# Fitting a minibinder to a Dendrobium Myb/SANT-like domain

A tryptophan near the end of the target chain sits among binder side chains from three different helices. It belongs to a Myb/SANT-like domain-containing protein from the orchid Dendrobium, and the binder is a helical minibinder of 94 residues. However plausible they look, all the structures and binding effects here are computed predictions, and none is measured.

Target sequence: MRKQRECGPPTTWDIDSTLLYCDICIGEIELGNRPNTHFNKEGWTNLMNKFNSRTEKSYDRTQLKNKWDQLKKDWKLWKDLLRG

Starting binder: MIKDLENLTEEEAKEILEEFKKKSGIKSKEEAFQAFDVAVRMFRIEALSSDEDEIKEILEHLKVYKRIFEKLGFTNYPPYKYLEIYIAEIEALQ

Co-folded model of the target and the binder:
């Protein structure tokens, strides 16, 4: 069991890694790991493990949550455009 | 609120895209398509966690964006294909 994860360089997010992250999030929701508006502990653990394994990066939970928050903010911009 | 897909004009569609680019700081059409590709996935994510009424609202949003792409002639770009796919998938949840 890891006690802490090495904090690497600043995150870099190209389109391919961003889309992969979204797809992994969809999978965790399908597993029931976002029962309300928040991923649970298992969800964050799985997101971190799956994303880092597939991209060979070492992002921690905070870096992934910051990306999630950015995606939600950007998505709300698209949603709000249609309200006028 | 998106009210009338049949009456959406090309000028209205252009205004929506330009407003997105202005508010997001995105300057190129390619970057806007990439951002929209991500946004469509977020709409799908929210539909998976939503009740029936919220799913209907999400479908309305996606259908408006699909119509915008049609009005602007963007039907051969990848985001349009994803709109078609995700609308069908979300309708299957109904």
């Amino acid at each position: 069991m890891r006690k802490q994860r090495e904090c690497g360089p600043p995150t870099t997010w190209d389109i391919d890694s961003t889309l992969l992250y979204c797809d992994i999030c969809i999978g965790e929701i399908e597993l029931g790991n976002r029962p309300n508006t928040h991923f649970n502990k298992e969800g964050w653990t799985n997101l971190m493990n799956k994303f880092n394994s597939r991209t060979e990066k070492s992002y921690d939970r905070t870096q992934l949550k910051n990306k999630w928050d950015q995606l939600k903010k950007d998505w709300k911009l698209w949603k709000d455009l249609l309200r006028g | 609120m998106i009210k009338d897909l049949e009456n959406l004009t090309e000028e209205e569609a252009k205004e929506i895209l330009e407003e997105f680019k202005k508010k997001s700081g995105i300057k190129s059409k390619e970057e806007a398509f990439q951002a929209f590709d991500v946004a469509v996935r977020m709409f799908r994510i929210e539909a998976l966690s939503s009740d029936e009424d919220e799913i209907k609202e999400i479908l309305e949003h996606l259908k408006v964006y699909k119509r915008i792409f049609e009005k602007l002639g963007f039907t051969n770009y990848p985001p349009y294909k994803y709109l078609e796919i995700y609308i069908a998938e979300i309708e299957a949840l109904q």

Binder helix 3 runs across the site, from target I15 and L19 to I29, and also meets target W68, W75 and W78, the tryptophan just described. Binder helices 2 and 4 close around the target stretch from L77 to L82. Each variant is built on the working design, meaning the best so far, and compared with it. All replacements are in the binder.

## The edge of the site and the salt bridges

Does K23→R, together with S50→G, improve or worsen binding? The prediction is that it improves it, and this variant becomes the working design.

On binder helix 2, K23 rests against target L77, while R23 reaches both L77 and L81. Arginine is longer and ends in a flat group, which may cover more of these leucines. Binder position 50, in a loop, has no lasting target contact as either serine or glycine. Glycine could still help the loop turn, so neither replacement can take sole credit.

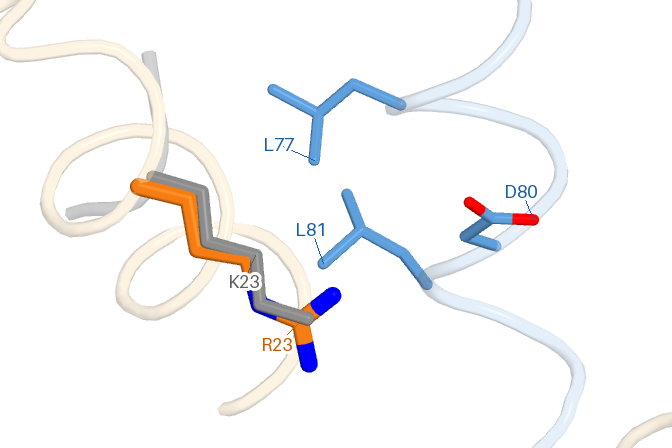
K23→R beside target L77, D80 and L81, with the old side chain gray, the new one orange and target residues blue. Here and below, any dashes link polar atoms that lie close in one sampled model; some don't hold up in repeat predictions, and the text doesn't count them.

Is R41→M with E46→D a good idea or a bad one for binding? A bad one: predicted binding drops steeply, and the pair is discarded.

Both positions lie on binder helix 3. R41 forms a salt bridge with target D23 and lies against L19 and C22, while E46 pairs with target R34 and K72 and touches W75. Methionine removes a charge, and aspartate shortens the reach of another. The variant cannot be placed reliably on the target, so its contacts are unknown and broken charge pairing is only a possible explanation.

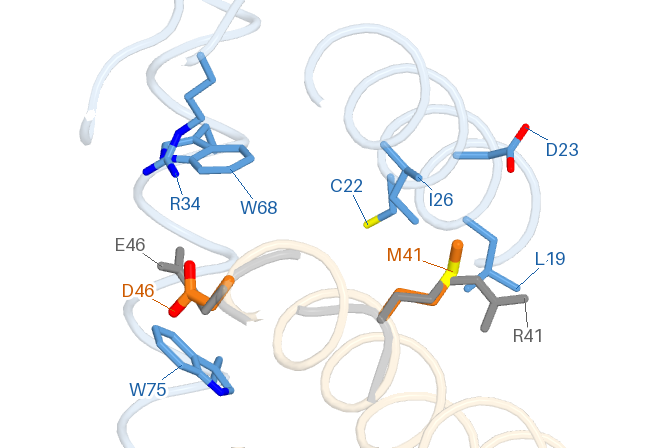
R41→M and E46→D with target residues including L19, C22, D23, R34 and W75.

## The tryptophan-rich surface

What is the expected effect of F20→W plus M42→W? They are expected to diminish binding, so the working design stands.

On binder helix 2, F20 meets target L77, W78 and L81, but W20 lets go of L77. On helix 3, W42 keeps methionine's contacts with target W68, L71, K72 and W75 and adds C22. Elsewhere, binder R41 leans on target D23, but binder R23 leaves target L77, binder F43 leaves target K79, and binder E46 loses its bridge to target R34. The added bulk may shift the fit, though this pair cannot show which replacement is responsible.

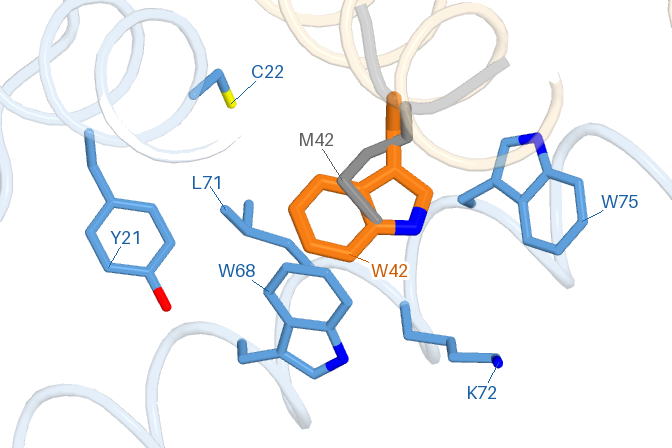
M42→W among target Y21, C22, W68, L71, K72 and W75.

Is binding improved or worsened by A39→I with I68→T? It is predicted to be much worse, and neither is kept.

The small A39 of binder helix 3 sits against target W78. Isoleucine also reaches D74 and W75, yet binder I16 parts from target L81 and binder F20 from target L77. On helix 4, T68 gives up isoleucine's faint contact with target L82. A branched side chain at 39 may act as a wedge, although a more polar residue at 68 could also matter.

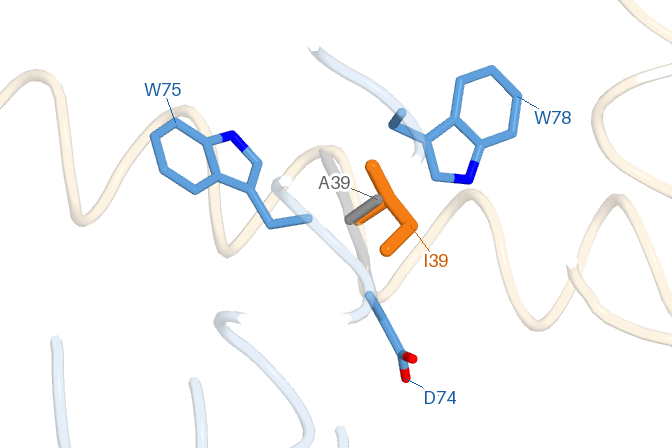
A39→I next to target D74, W75 and W78.

## Where helix 4 meets the target

How about Y65→W: good or bad for binding? Bad, as modelled binding falls, and tyrosine stays.

Y65, on binder helix 4, lies against target W78 and L82 and makes a hydrogen bond to the W78 backbone. Tryptophan keeps those neighbors and adds L81, but lacks that bond. Binder I16 also loses target L81, while binder E46 settles against target K72. The extra nonpolar surface apparently fails to repay the loss of a well-placed hydroxyl.

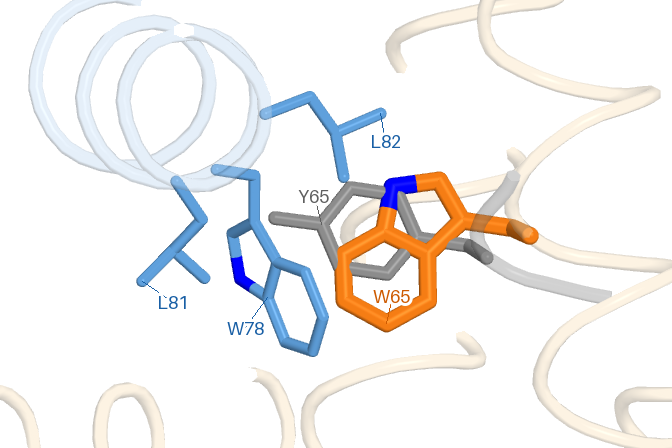
Y65→W with target W78, L81 and L82.

What should we expect from L48→Y combined with Y65→L? Weaker binding is expected, and the pair is set aside.

On binder helix 3, L48 sits snugly against target I29, which tyrosine only grazes. L65 retains target W78 but has neither the backbone hydrogen bond nor the L82 contact. Binder I2 picks up target L82 and R83, while binder I16 loses target L81. Both replacements loosen their local contacts, so either may contribute.

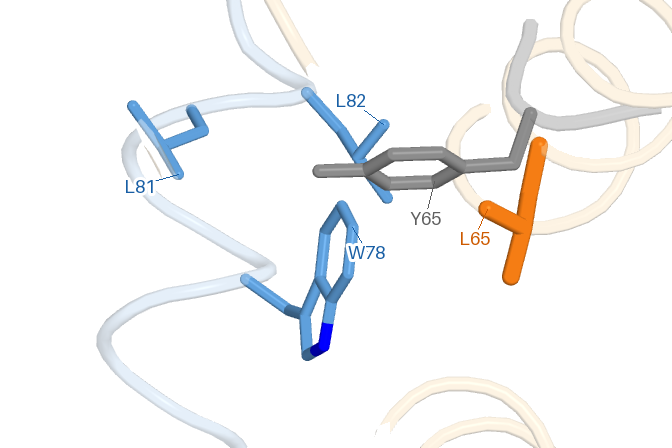
Y65→L facing target W78, L81 and L82.

Do F20→W and Y65→H together improve or worsen binding? They worsen it greatly in the prediction, leaving the working design unchanged.

Binder W20 again touches target W78 and L81 without L77. Binder H65 stays against target W78 and L82 and even makes a hydrogen bond to W78. Histidine is shorter and more polar than tyrosine and may be a poor substitute, but these modest contact changes do not explain so large a fall.

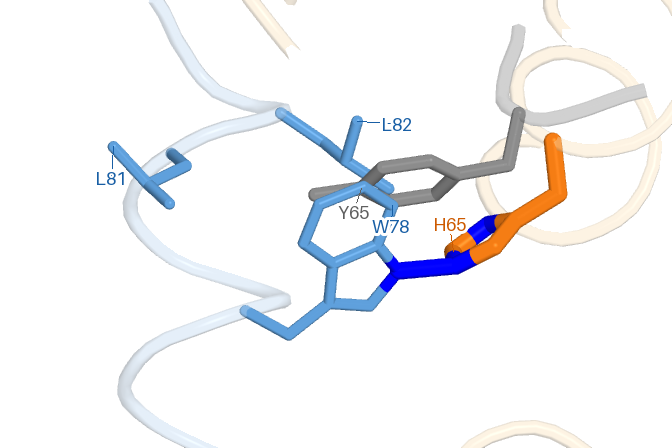
Y65→H alongside target W78, L81 and L82.

Is pairing Q34→E with Y65→M a good move or a bad one? A bad one, since computed binding weakens, and neither carries forward.

Position 34 on binder helix 3 touches target I15 as either residue, though glutamate brings a charge beside that nonpolar side chain. M65 holds target L82 but loses both the packing and the hydrogen bond with W78. Binder F43 gains target L82, and binder I16 loses target L81. Losing tyrosine is a likely contributor, given the other variants at 65, but the effect of E34 is not separated.

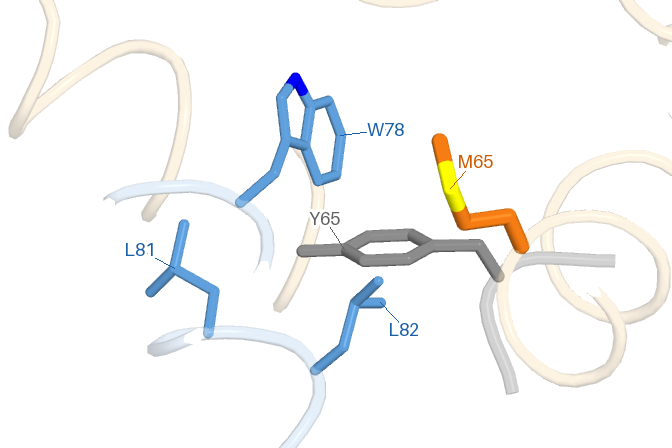
Y65→M near target W78, L81 and L82.

## Along helix 3 and across to helix 4

What is F43→Y expected to do to binding? It is expected to enhance it, and Y43 joins R23 and G50 in the working design.

On binder helix 3, F43 contacts target W75, W78 and K79, whereas Y43 contacts W75 and K79. Tyrosine keeps the aromatic ring and adds a hydroxyl, which might suit a partly exposed position. No new hydrogen bond to the target appears, so the contacts leave the gain unexplained.

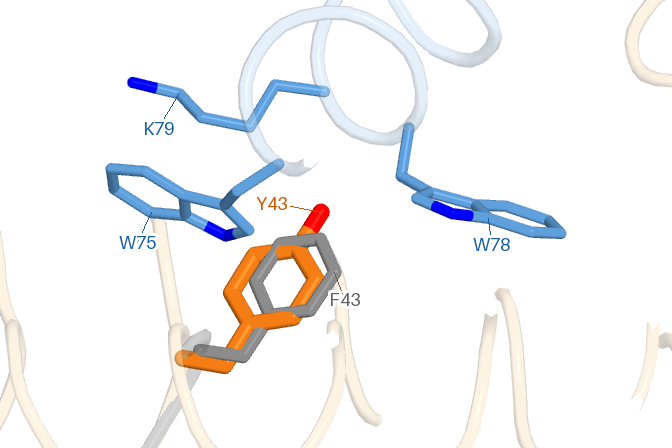
F43→Y beside target W75, W78 and K79.

Does I2→P with I45→Y help or hurt binding? It is predicted to hurt it badly, and the variant is dropped.

I45 on binder helix 3 nestles among target C22, I26, I29 and W68. Tyrosine keeps I26 and I29 but trades C22 and W68 for E30, suggesting that it is too large for this hollow. On helix 1, P2 loses a glancing contact with target L82, and proline may also disturb the helix.

The changes spread: binder V38 moves from target T18 to C22, and binder F20 and A35 meet target D74. Binder M42 loses target K72, and binder E46 loses its bridge to target R34. This looks like a shifted binder, with the blame undivided between the replacements.

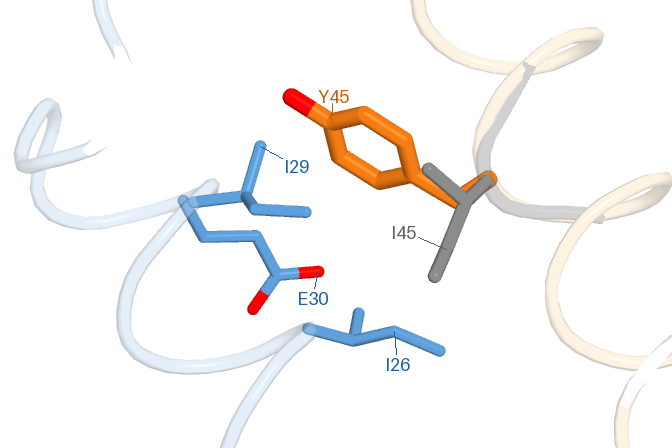
I45→Y with target I26, I29 and E30, the old binder laid onto the new pose.

Is A39→I on its own a good idea or a bad one? A bad one: predicted binding drops, and alanine remains.

Isoleucine again adds target D74 and W75 to alanine's contact with W78. Binder I16 and Y43 gain target W78, and binder V38 gains target L71. However, binder Y65 loses its hydrogen bond to the target backbone and its contact with target L82. Bulk at 39 seems to buy new contacts at the price of more useful ones.

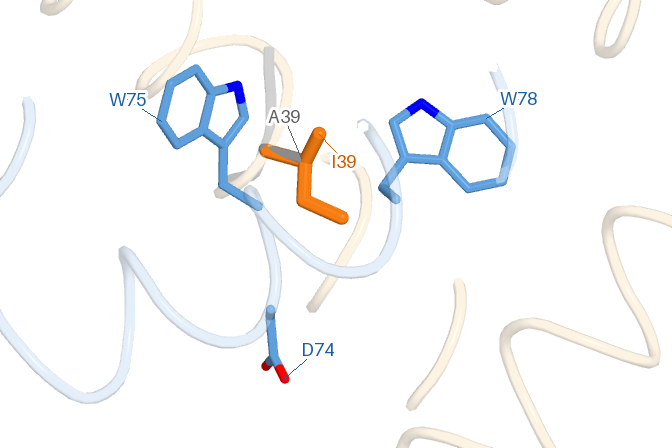
A39→I against target D74, W75 and W78.

What effect should V64→I have on binding? Essentially none is expected, and the working design keeps valine.

Either side chain on binder helix 4 rests against target L82. Both are branched and nonpolar, and isoleucine's extra carbon finds no new partner.

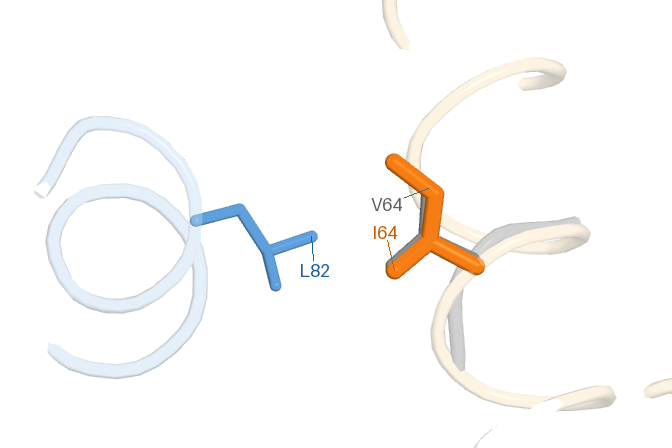
V64→I next to target L82.

## The aromatic cluster and its flank

Does M42→W, this time with Y86→F, improve or worsen binding? It improves it in the prediction, and both replacements enter the working design.

Binder W42 meets the same target residues as methionine: W68, L71, K72 and W75. Its broad ring may fill this largely nonpolar patch more fully. On binder helix 5, F86 drops tyrosine's slight touch on target I26. Binder L48 gains target E30, while binder Y43 loses target K79, and binder E46 and S49 lose their salt bridge and hydrogen bond to target R34.

W42 fares worse in the earlier variant containing W20 and F43. Its value may depend on those neighbors, or its partner replacements may drive both results, since no variant tests it alone.

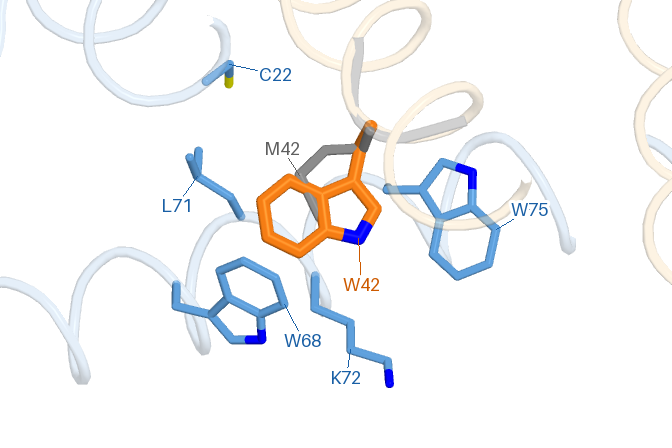
M42→W surrounded by target C22, W68, L71, K72 and W75.

And Y43→F: good or bad for binding? Bad, with a large fall in modelled binding, so Y43 is retained.

Both rings touch target W75, but with phenylalanine, binder F20 and R23 lose target L77. The hydroxyl may help seat the binder indirectly. Whatever the mechanism, single replacements in both directions now favor tyrosine, with either methionine or tryptophan at binder position 42.

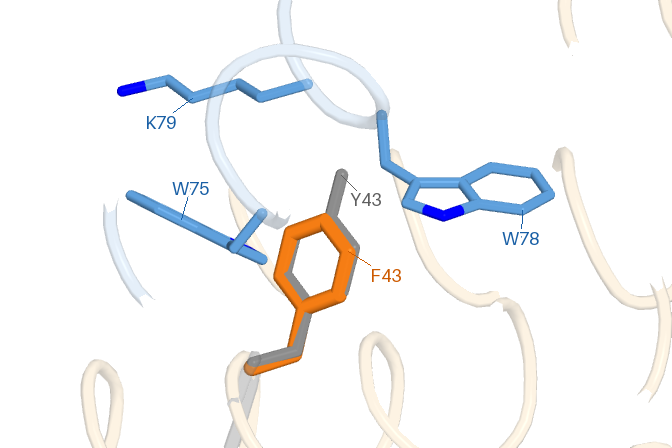
Y43→F with target W75, W78 and K79.

What is the expected result of F36→L plus K71→L? Binding is expected to diminish sharply, and neither is adopted.

Position 36 on binder helix 3 contacts target W78 as either residue, and position 71 on helix 4 has no persistent target contact before or after. The contacts therefore do not explain the drop. Leucine may match the target tryptophan less well than a flat ring does, or removing the lysine may affect the binder's own fold.

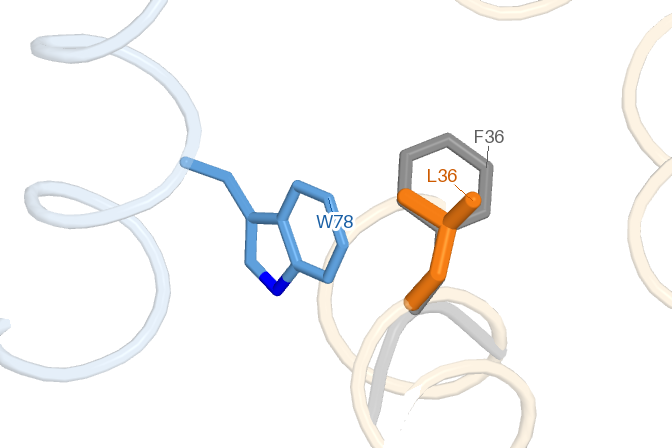
F36→L beside target W78.

Would A39→L improve or worsen binding? It is predicted to worsen it, and the working design keeps A39.

Leucine extends from target W78 to W75, while binder F20 loses target L77 and binder Y65 no longer lies against target W78. As with isoleucine, a larger side chain here appears to displace its neighbors from the target.

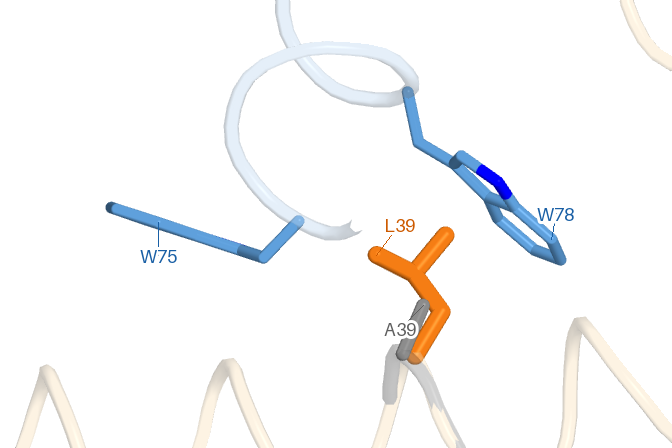
A39→L facing target W75 and W78.

Is D37→Y a good idea or a bad one? Neither, really: predicted binding holds steady, and D37 stays.

On binder helix 3, aspartate and tyrosine both touch target L19, and binder R41 gains a packing contact with target D23. Tolerance of such different side chains suggests that this position has room to spare.

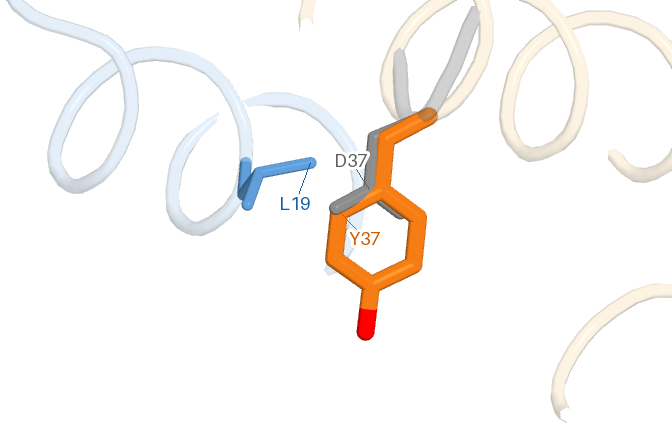
D37→Y next to target L19.

## The whole interface

The best design overall carries K23→R, M42→W, F43→Y, S50→G and Y86→F. It is predicted to bind far better than the starting design, and its interface is modelled with confidence.

Final binder: MIKDLENLTEEEAKEILEEFKKRSGIKSKEEAFQAFDVAVRWYRIEALSGDEDEIKEILEHLKVYKRIFEKLGFTNYPPYKYLEIFIAEIEALQ

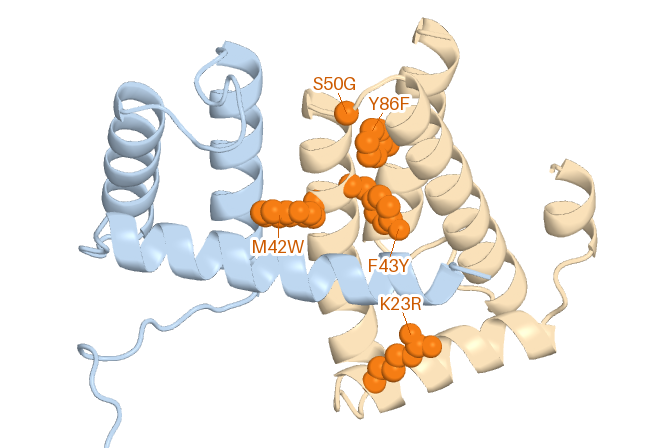
The final complex, with the target pale blue, the binder pale orange and side chains that differ from the start as orange spheres.

## What this target wants from a binder

The predictions favor a close aromatic fit around target W78, supplied by binder F20, F36 and Y65, with a small alanine at 39. Tyrosine at 65 combines ring packing with a hydrogen bond to the target backbone, and every variant that replaces it fares worse. Beside target W75, the predictions prefer tyrosine to phenylalanine at binder position 43.

Evidence from paired replacements is less direct. It supports binder R23 over target L77 and L81, binder W42 between target W68 and W75, and the aliphatic I45 and L48 against target I26 and I29. It also argues against changing binder R41 and E46 together. The final model keeps the bridge from R41 to target D23 but does without the salt bridges of E46.

Binder positions 37 and 64 tolerate the replacements tried, with no predicted gain. The predictions discourage isoleucine or leucine at 39 and, less certainly, larger rings at 20, 45 and 48 or leucine at 36. On this surface, a side chain that touches more of the target can still lower predicted binding, so judge each replacement by what its neighbors lose as well.